# Reshaping a minibinder against a Ranunculaceae helical protein

The target is a bifunctional inhibitor/plant lipid transfer protein/seed storage helical domain-containing protein from Ranunculaceae.

Target sequence: MAMVAIAMVGFFISNNQVLGQPGCSGDFGLLVEPCWNFVSKQGPMVRPSQECCSSVRSVNVGCVCKYMTDKDERVLSMQKIVYVAGFCGRPLAHGSRCGSYRVP

Starting minibinder: MEKIKIIAELLFGRAKRLAARARKEGVYEESIEKIEKLRQAIKRMMANGQYDEEEAEVLSEYDKKFHNLAEKLAKEA

A model of the two together, with the target as the first chain:
Amino acid sequence: MAMVAIAMVGFFISNNQVLGQPGCSGDFGLLVEPCWNFVSKQGPMVRPSQECCSSVRSVNVGCVCKYMTDKDERVLSMQKIVYVAGFCGRPLAHGSRCGSYRVP
Amino acid sequence: MEKIKIIAELLFGRAKRLAARARKEGVYEESIEKIEKLRQAIKRMMANGQYDEEEAEVLSEYDKKFHNLAEKLAKEA
């Protein structure tokens, strides 16, 4: 009976990300919808709104980046996503990738 | 109109892949949860109220597609 309570909190955050499952598949919409004007290929690179940044801080952008498809990259700028993540206080690691784009 | 269709297609494309994974791996509850989370983006756009009648119809069509997909998976589970 006591076995359930002790380990679950500590493992929850780490193990979901490490196992490589698409655990962030549901987060795609939370990132893209409020941030569309700042991450779509159309238009200039501009500073994201507070609403977009609030969503960025609530999702695992690095995980969303891992599962970007070719179809996504045709309409979303990976460079803008990386810029937005950094601006919103969730910078992606140097040398990591967002889709086919390498984070400088 | 292009923004709405592009976003909805990307979202539903992911929902279909989650459904395929559910059927292949037996992870129905997990996949349904993620599909509903993707659907929330559609619902937020519908609630925005800034869209004309044609755009609202497209969003409603996708909301129905999400509902039907999740309902099918729940019956299969």

All structures and binding effects described here were computed, and none was measured.

## Contacts along the two binder helices

Round 1 examined Lys3Phe/Ala41Arg, and the predicted result was a large loss of binding relative to the starting design. Lys3, in the binder's first helix, had rested on target Trp36, and Ala41, in the second, on target Gly29. The variant had no reliable pose. Arginine may have been too long for a spot so close to the target's backbone, but either change could have been responsible.

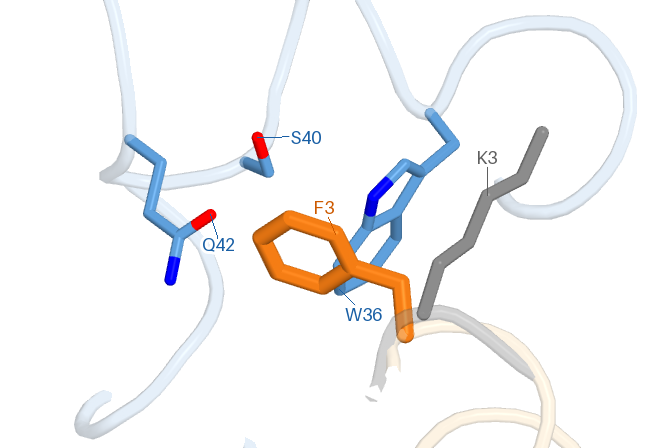
Lys3Phe laid onto the earlier pose near target Trp36, Ser40 and Gln42, with the old side chain gray, the new one orange and target residues blue. These views use one predicted model apiece and draw its polar contacts as dashes; the text counts only contacts that most of the models share.

In round 2, Leu10Lys/Lys37Tyr looked like a long step backward in the predictions. Leu10 had lain against target Phe28 and Lys71, while Lys37 formed a salt bridge with target Asp27. The binder docked differently, with Lys10 pairing with target Glu51 and Tyr37 reaching the target's Phe28 patch. A charge at a hydrophobic position plausibly disfavored the original arrangement.

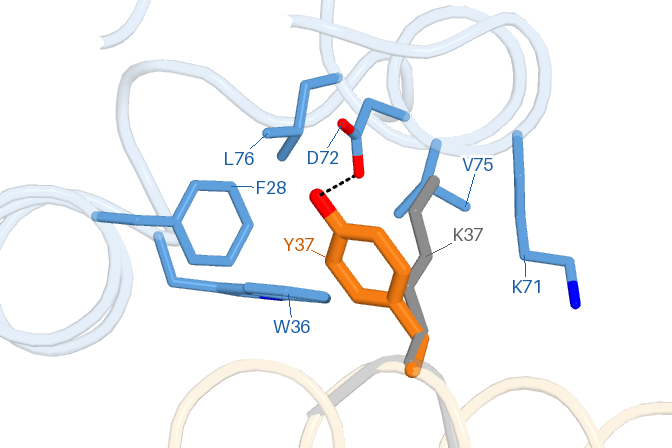
Lys37Tyr near target Phe28, Trp36 and Asp72, with the old binder laid onto the new pose.

In round 3, Arg21Phe/Glu29Arg/Ala41Ser was, in terms of predicted binding, an improvement, and it became the working design. Phe21 kept the first helix's contact with target Pro22, and aromatic rings often stack well on proline. Ser41 stayed against target Gly29, while binder position 29 had no lasting contact before or after. With the partners unchanged, the gain could not be assigned to one change.

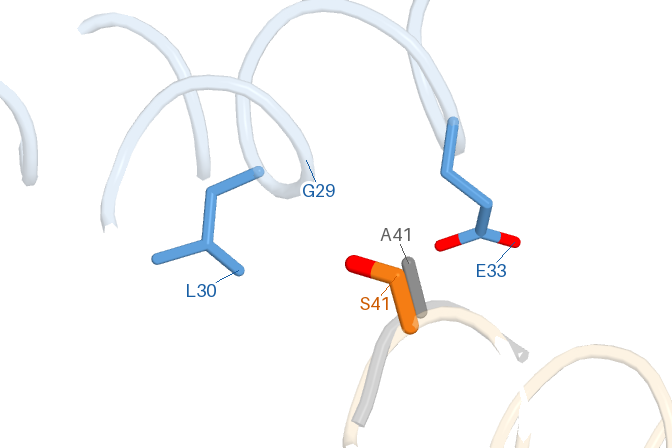
Ala41Ser beside target Gly29, Leu30 and Glu33.

Round 4 tried Phe21Trp/Leu38Met, and predicted affinity fell below that of the working design. Trp21 touched target Val18 as well as Pro22, and Met38, in the second helix, lay on target Ser25 where leucine had met Gly26. Binder Leu18 lost its own contact with Ser25, suggesting that the new side chains disturbed the local fit.

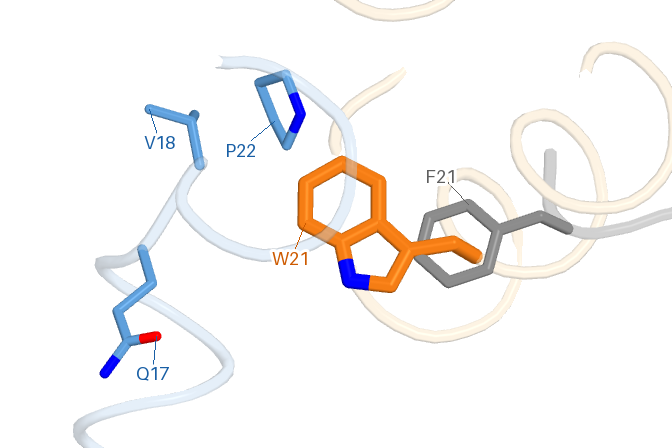
Phe21Trp beside target Gln17, Val18 and Pro22.

In round 5, with the working design as the baseline, Glu9Tyr/Arg14Phe lowered predicted affinity. Binder position 9 only grazed target Lys71 either way. Arg14 had lain on target Phe28, hydrogen-bonded to the backbone of Tyr67 and paired with Asp72. Phenylalanine could pack there but could make neither polar bond. The pose shifted, and binder Leu10 and Leu11 both left Phe28.

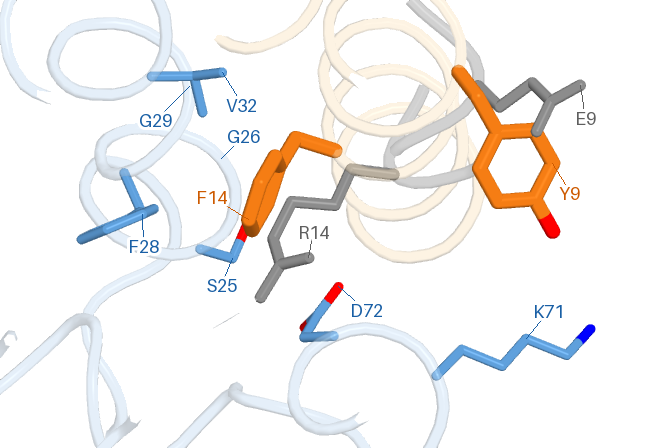
Arg14Phe and Glu9Tyr with target residues including Phe28, Lys71 and Asp72.

## The target's loop around Pro22

The thing to know about round 6, Lys34Glu/Lys37Ala, was that it strengthened the modelled interaction, so both second-helix changes were carried forward. Lys34 had only rested on target Gly23. Glu34 hydrogen-bonded to the target's backbone at Gly23, Cys24 and Ser25, and to the Ser25 side chain. A carboxylate suits the exposed backbone NH groups where a loop enters a helix, and this probably outweighed the salt bridge to target Asp27 that Ala37 gave up.

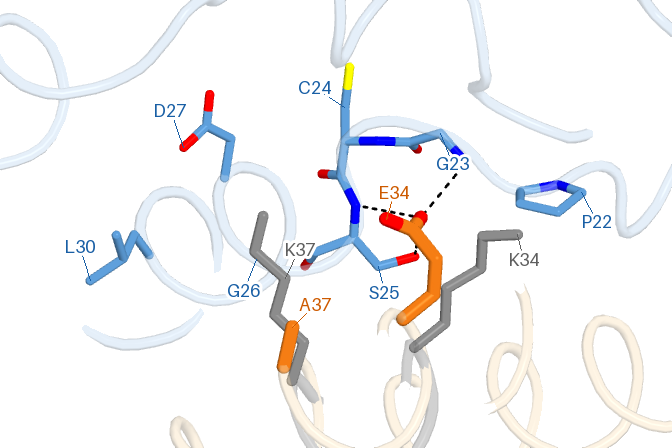
Lys34Glu and Lys37Ala beside the target stretch from Pro22 to Asp27.

Round 7 tested Leu11Ile/Phe21Gln/Leu38Phe, and the computed result was a steep loss. Phe21 had by then spread across target Val18, Gly20, Gln21 and Pro22, whereas glutamine met only Leu19. Ile11 still touched target Phe28, and Phe38 target Ser25, but the pose moved and binder Arg44 lost its salt bridge to target Glu33. Removing the ring was one likely contributor.

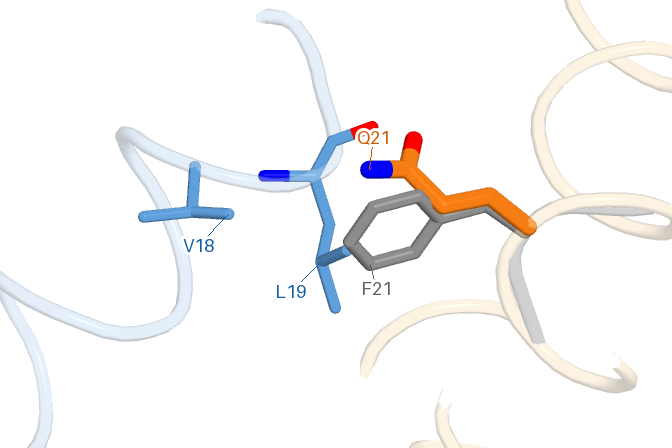
Phe21Gln near target Val18 and Leu19, with the old binder laid onto the new pose.

## A binder loop and the region around target Asp72

In round 8, Gln50Lys looked like a wash in the predictions and was not kept. This binder loop position had no lasting contact with the target as either residue, so the added charge had no evident partner.

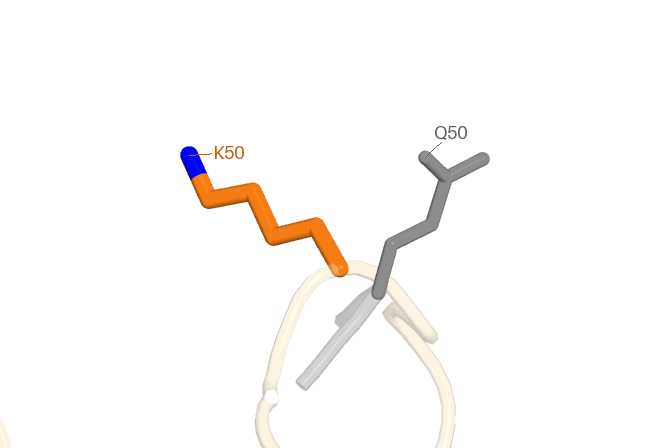
Gln50Lys, with no target residue close enough to draw.

In round 9, Arg17Lys was a step backward in modelled binding. Arg17, in the first helix, had hydrogen-bonded to target Thr69, lain against Lys71 and formed a salt bridge with Asp72. Lysine merely brushed Thr69. Since the charge was unchanged, the site apparently needed arginine's reach and its broad guanidinium group, which can serve several partners at once.

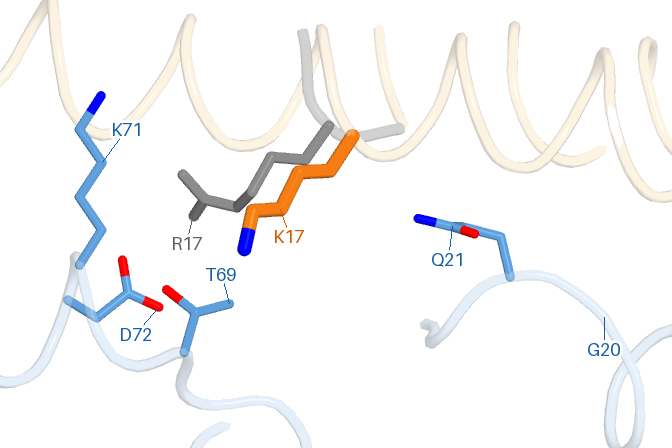
Arg17Lys near target Thr69, Lys71 and Asp72.

Round 10 introduced Arg14Glu/Ala37Pro, and predicted affinity dropped sharply. Glu14 still touched target Phe28, but placed a negative charge beside target Asp72 where there had been a salt bridge. Pro37 sat closer against target Gly26 than alanine had, but proline tends to distort a helix. Either could have hurt.

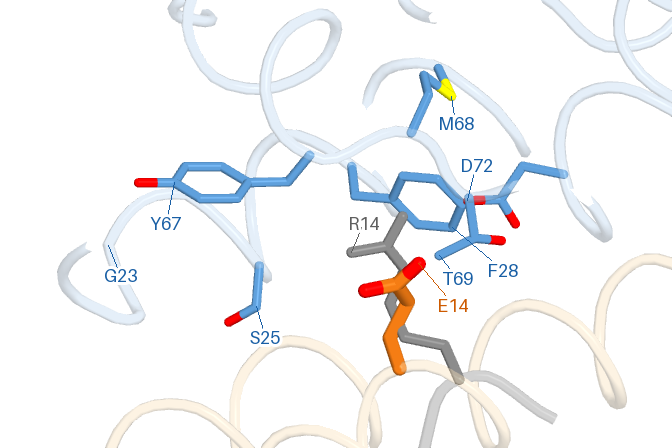
Arg14Glu near target Phe28, Tyr67 and Asp72.

In round 11, measured against the working design's computed baseline, Leu11Ile/Leu18Arg greatly lowered predicted affinity. The two leucines had rested on target Phe28 and Pro22, respectively. In a shifted pose, Ile11 only skimmed target Phe28 and Gly29, and Arg18 hardly reached Gln21. The first helix seemed to have loosened at two hydrophobic contacts.

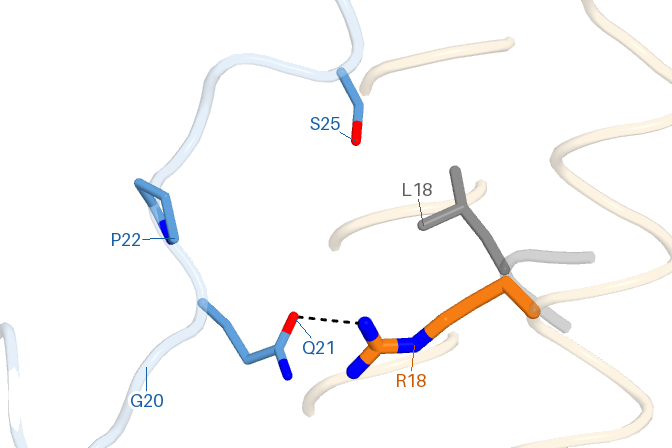
Leu18Arg near target Gly20, Gln21, Pro22 and Ser25.

## The second helix opposite target Glu33

Round 12's change, Arg44Phe, weakened the modelled interaction. Arg44 had lain along target Leu30 and formed a salt bridge with Glu33, while phenylalanine found no stable contact. Binder Tyr51 picked up a hydrogen bond to that glutamate, apparently too little to replace the charged pair.

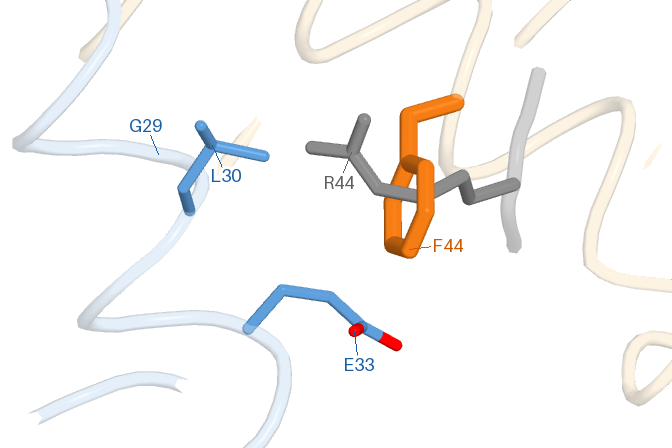
Arg44Phe near target Gly29, Leu30 and Glu33.

Round 13 examined Ser41Lys, and the prediction was a large loss. Lysine kept serine's contact with target Gly29 and added a salt bridge to target Glu33, but binder Arg44 lost both that partner and its contact with Leu30. The new bridge thus came at the expense of an existing one. Together with round 1, this suggested that position 41 was a poor place for a long, basic side chain.

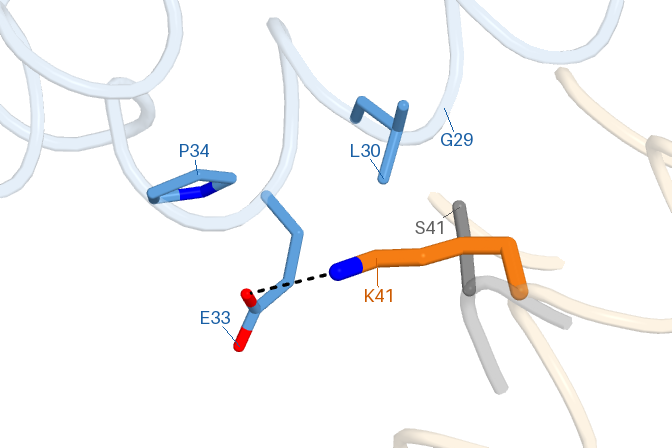
Ser41Lys beside target Gly29, Leu30, Glu33 and Pro34.

## The first helix against target Phe28 and Trp36

In round 14, Leu10Ile/Arg14Lys/Arg17Lys looked far worse in the predictions, although each change was conservative. Leu10 had nestled among target Phe28, Val32, Asp72, Val75 and Leu76. Isoleucine kept Phe28 and Val75 and reached Trp36, but lost the rest. Lys14 preserved the salt bridge to Asp72, whereas Lys17 again lost its own. Because Arg17Lys alone had cost less, the other changes probably added to the damage.

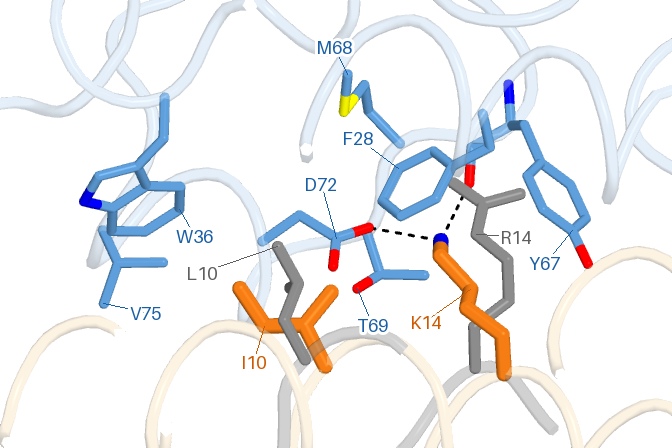
Leu10Ile and Arg14Lys with target residues including Phe28, Trp36, Asp72 and Val75.

In round 15, Ile6Ser improved predicted binding and joined the working design. Both side chains touched target Trp36. Elsewhere, binder Ser41 gained a hydrogen bond to target Glu33, and Leu10 lost contact with target Val75. A smaller residue may have let the helices settle differently, though the local contacts did not explain the gain.

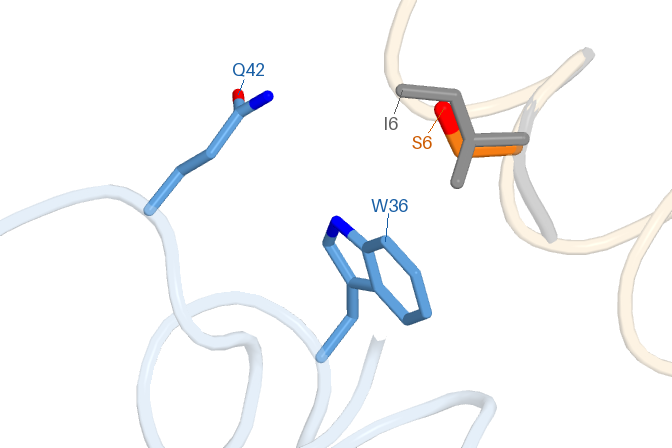
Ile6Ser near target Trp36 and Gln42.

## Positions around the target's Pro22 to Leu30 stretch

Round 16 combined Leu11Ile/Glu25Gln/Leu38Arg, and computed affinity was greatly diminished. The binder adopted another pose, in which Ile11 lost target Phe28 and Arg38 lay on target Gly29 and Leu30 instead of Ser25. Binder position 25, previously out of contact, just grazed target Asn60. The two leucine replacements were the likelier causes, though neither was tested alone.

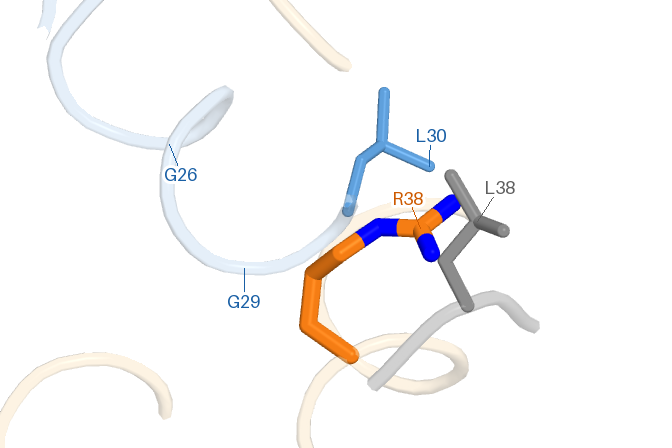
Leu38Arg near target Gly26, Gly29 and Leu30, with the old binder laid onto the new pose.

In round 17, relative to the working design, Glu34Ala sharply lowered predicted affinity. Alanine retained a contact with target Pro22, but none of the hydrogen bonds to Gly23, Cys24 and Ser25. This single change supported the idea that the glutamate was an anchor and had contributed to the gain in round 6.

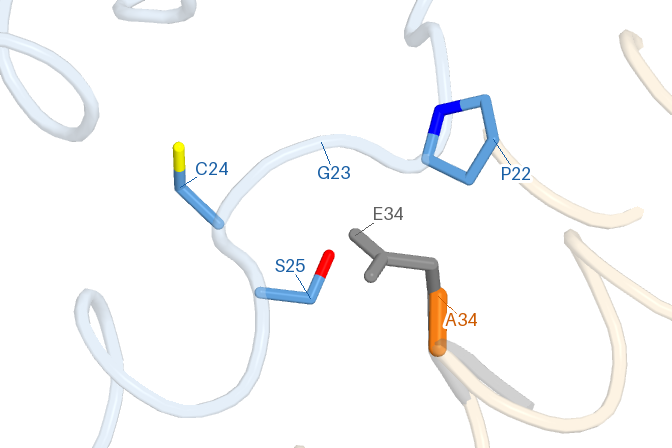
Glu34Ala beside target Pro22, Gly23, Cys24 and Ser25.

In round 18, Arg17Lys/Leu38Gln considerably weakened the modelled interaction. Lys17 touched target Thr69 without arginine's hydrogen bond or its salt bridge to Asp72. Gln38 left target Ser25 and scarcely met Gly26. The pose shifted, taking binder Leu18 off target Pro22. The loss exceeded that of round 9, hinting that Leu38 mattered too, although the working design had changed in between.

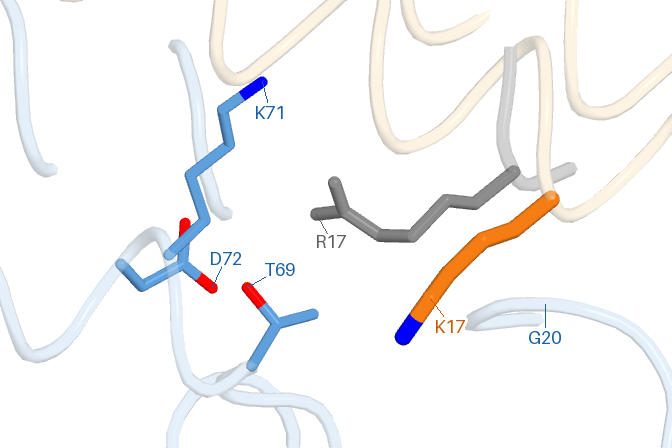
Arg17Lys near target Gly20, Thr69, Lys71 and Asp72.

Round 19 examined Glu33Lys in the binder's second helix, and the predicted result was parity, so the working design stayed as it was. Unlike its neighbor Glu34, this position held no steady contact with the target, which probably explained its tolerance of a charge reversal.

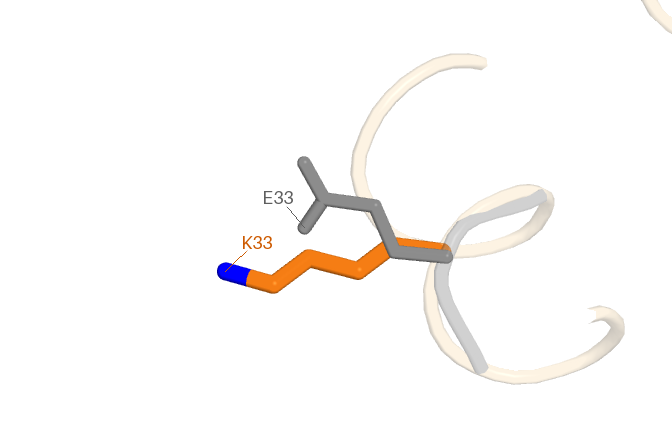
Binder Glu33Lys, with no target residue close enough to draw.

## What the target wants from a binder

The best design was the one from round 15, carrying Ile6Ser/Arg21Phe/Glu29Arg/Lys34Glu/Lys37Ala/Ala41Ser. It had a confidently modelled interface and was predicted to bind far better than the starting design.

Final sequence: MEKIKSIAELLFGRAKRLAAFARKEGVYRESIEEIEALRQSIKRMMANGQYDEEEAEVLSEYDKKFHNLAEKLAKEA

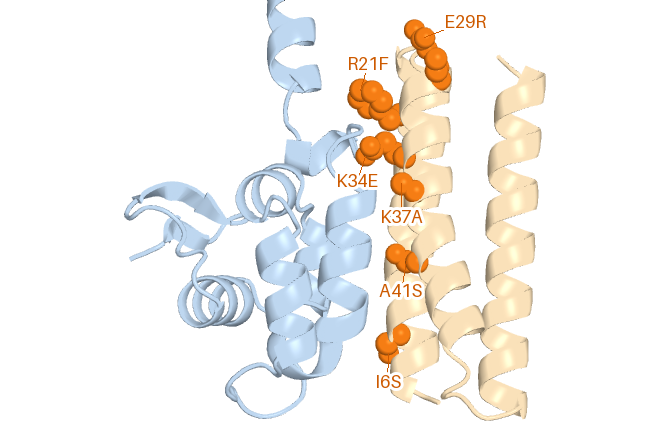
The final complex, with the target pale blue, the binder pale orange and side chains that differ from the start shown as orange spheres.

The predictions favored three polar anchors on the binder, each supported by a single change: Glu34 against the target's Gly23 to Ser25 backbone, Arg17 at target Thr69 and Asp72, and Arg44 at target Glu33. They also favored small residues at binder position 41, beside target Gly29 and Glu33, and at position 6, where serine outperformed isoleucine beside target Trp36.

Evidence for the remaining positions came from combined changes and was less certain. It favored Leu10 and Leu11 on target Phe28, Arg14 between target Phe28 and Asp72, Leu18 and Phe21 on target Pro22, and Leu38 on target Ser25.

The predictions argued against long basic residues at binder position 41, charges in place of the interface leucines, an acid facing target Asp72, and the assumption that lysine could stand in for arginine or isoleucine for leucine. Charge changes at binder positions 33 and 50, away from the target, made no appreciable predicted difference.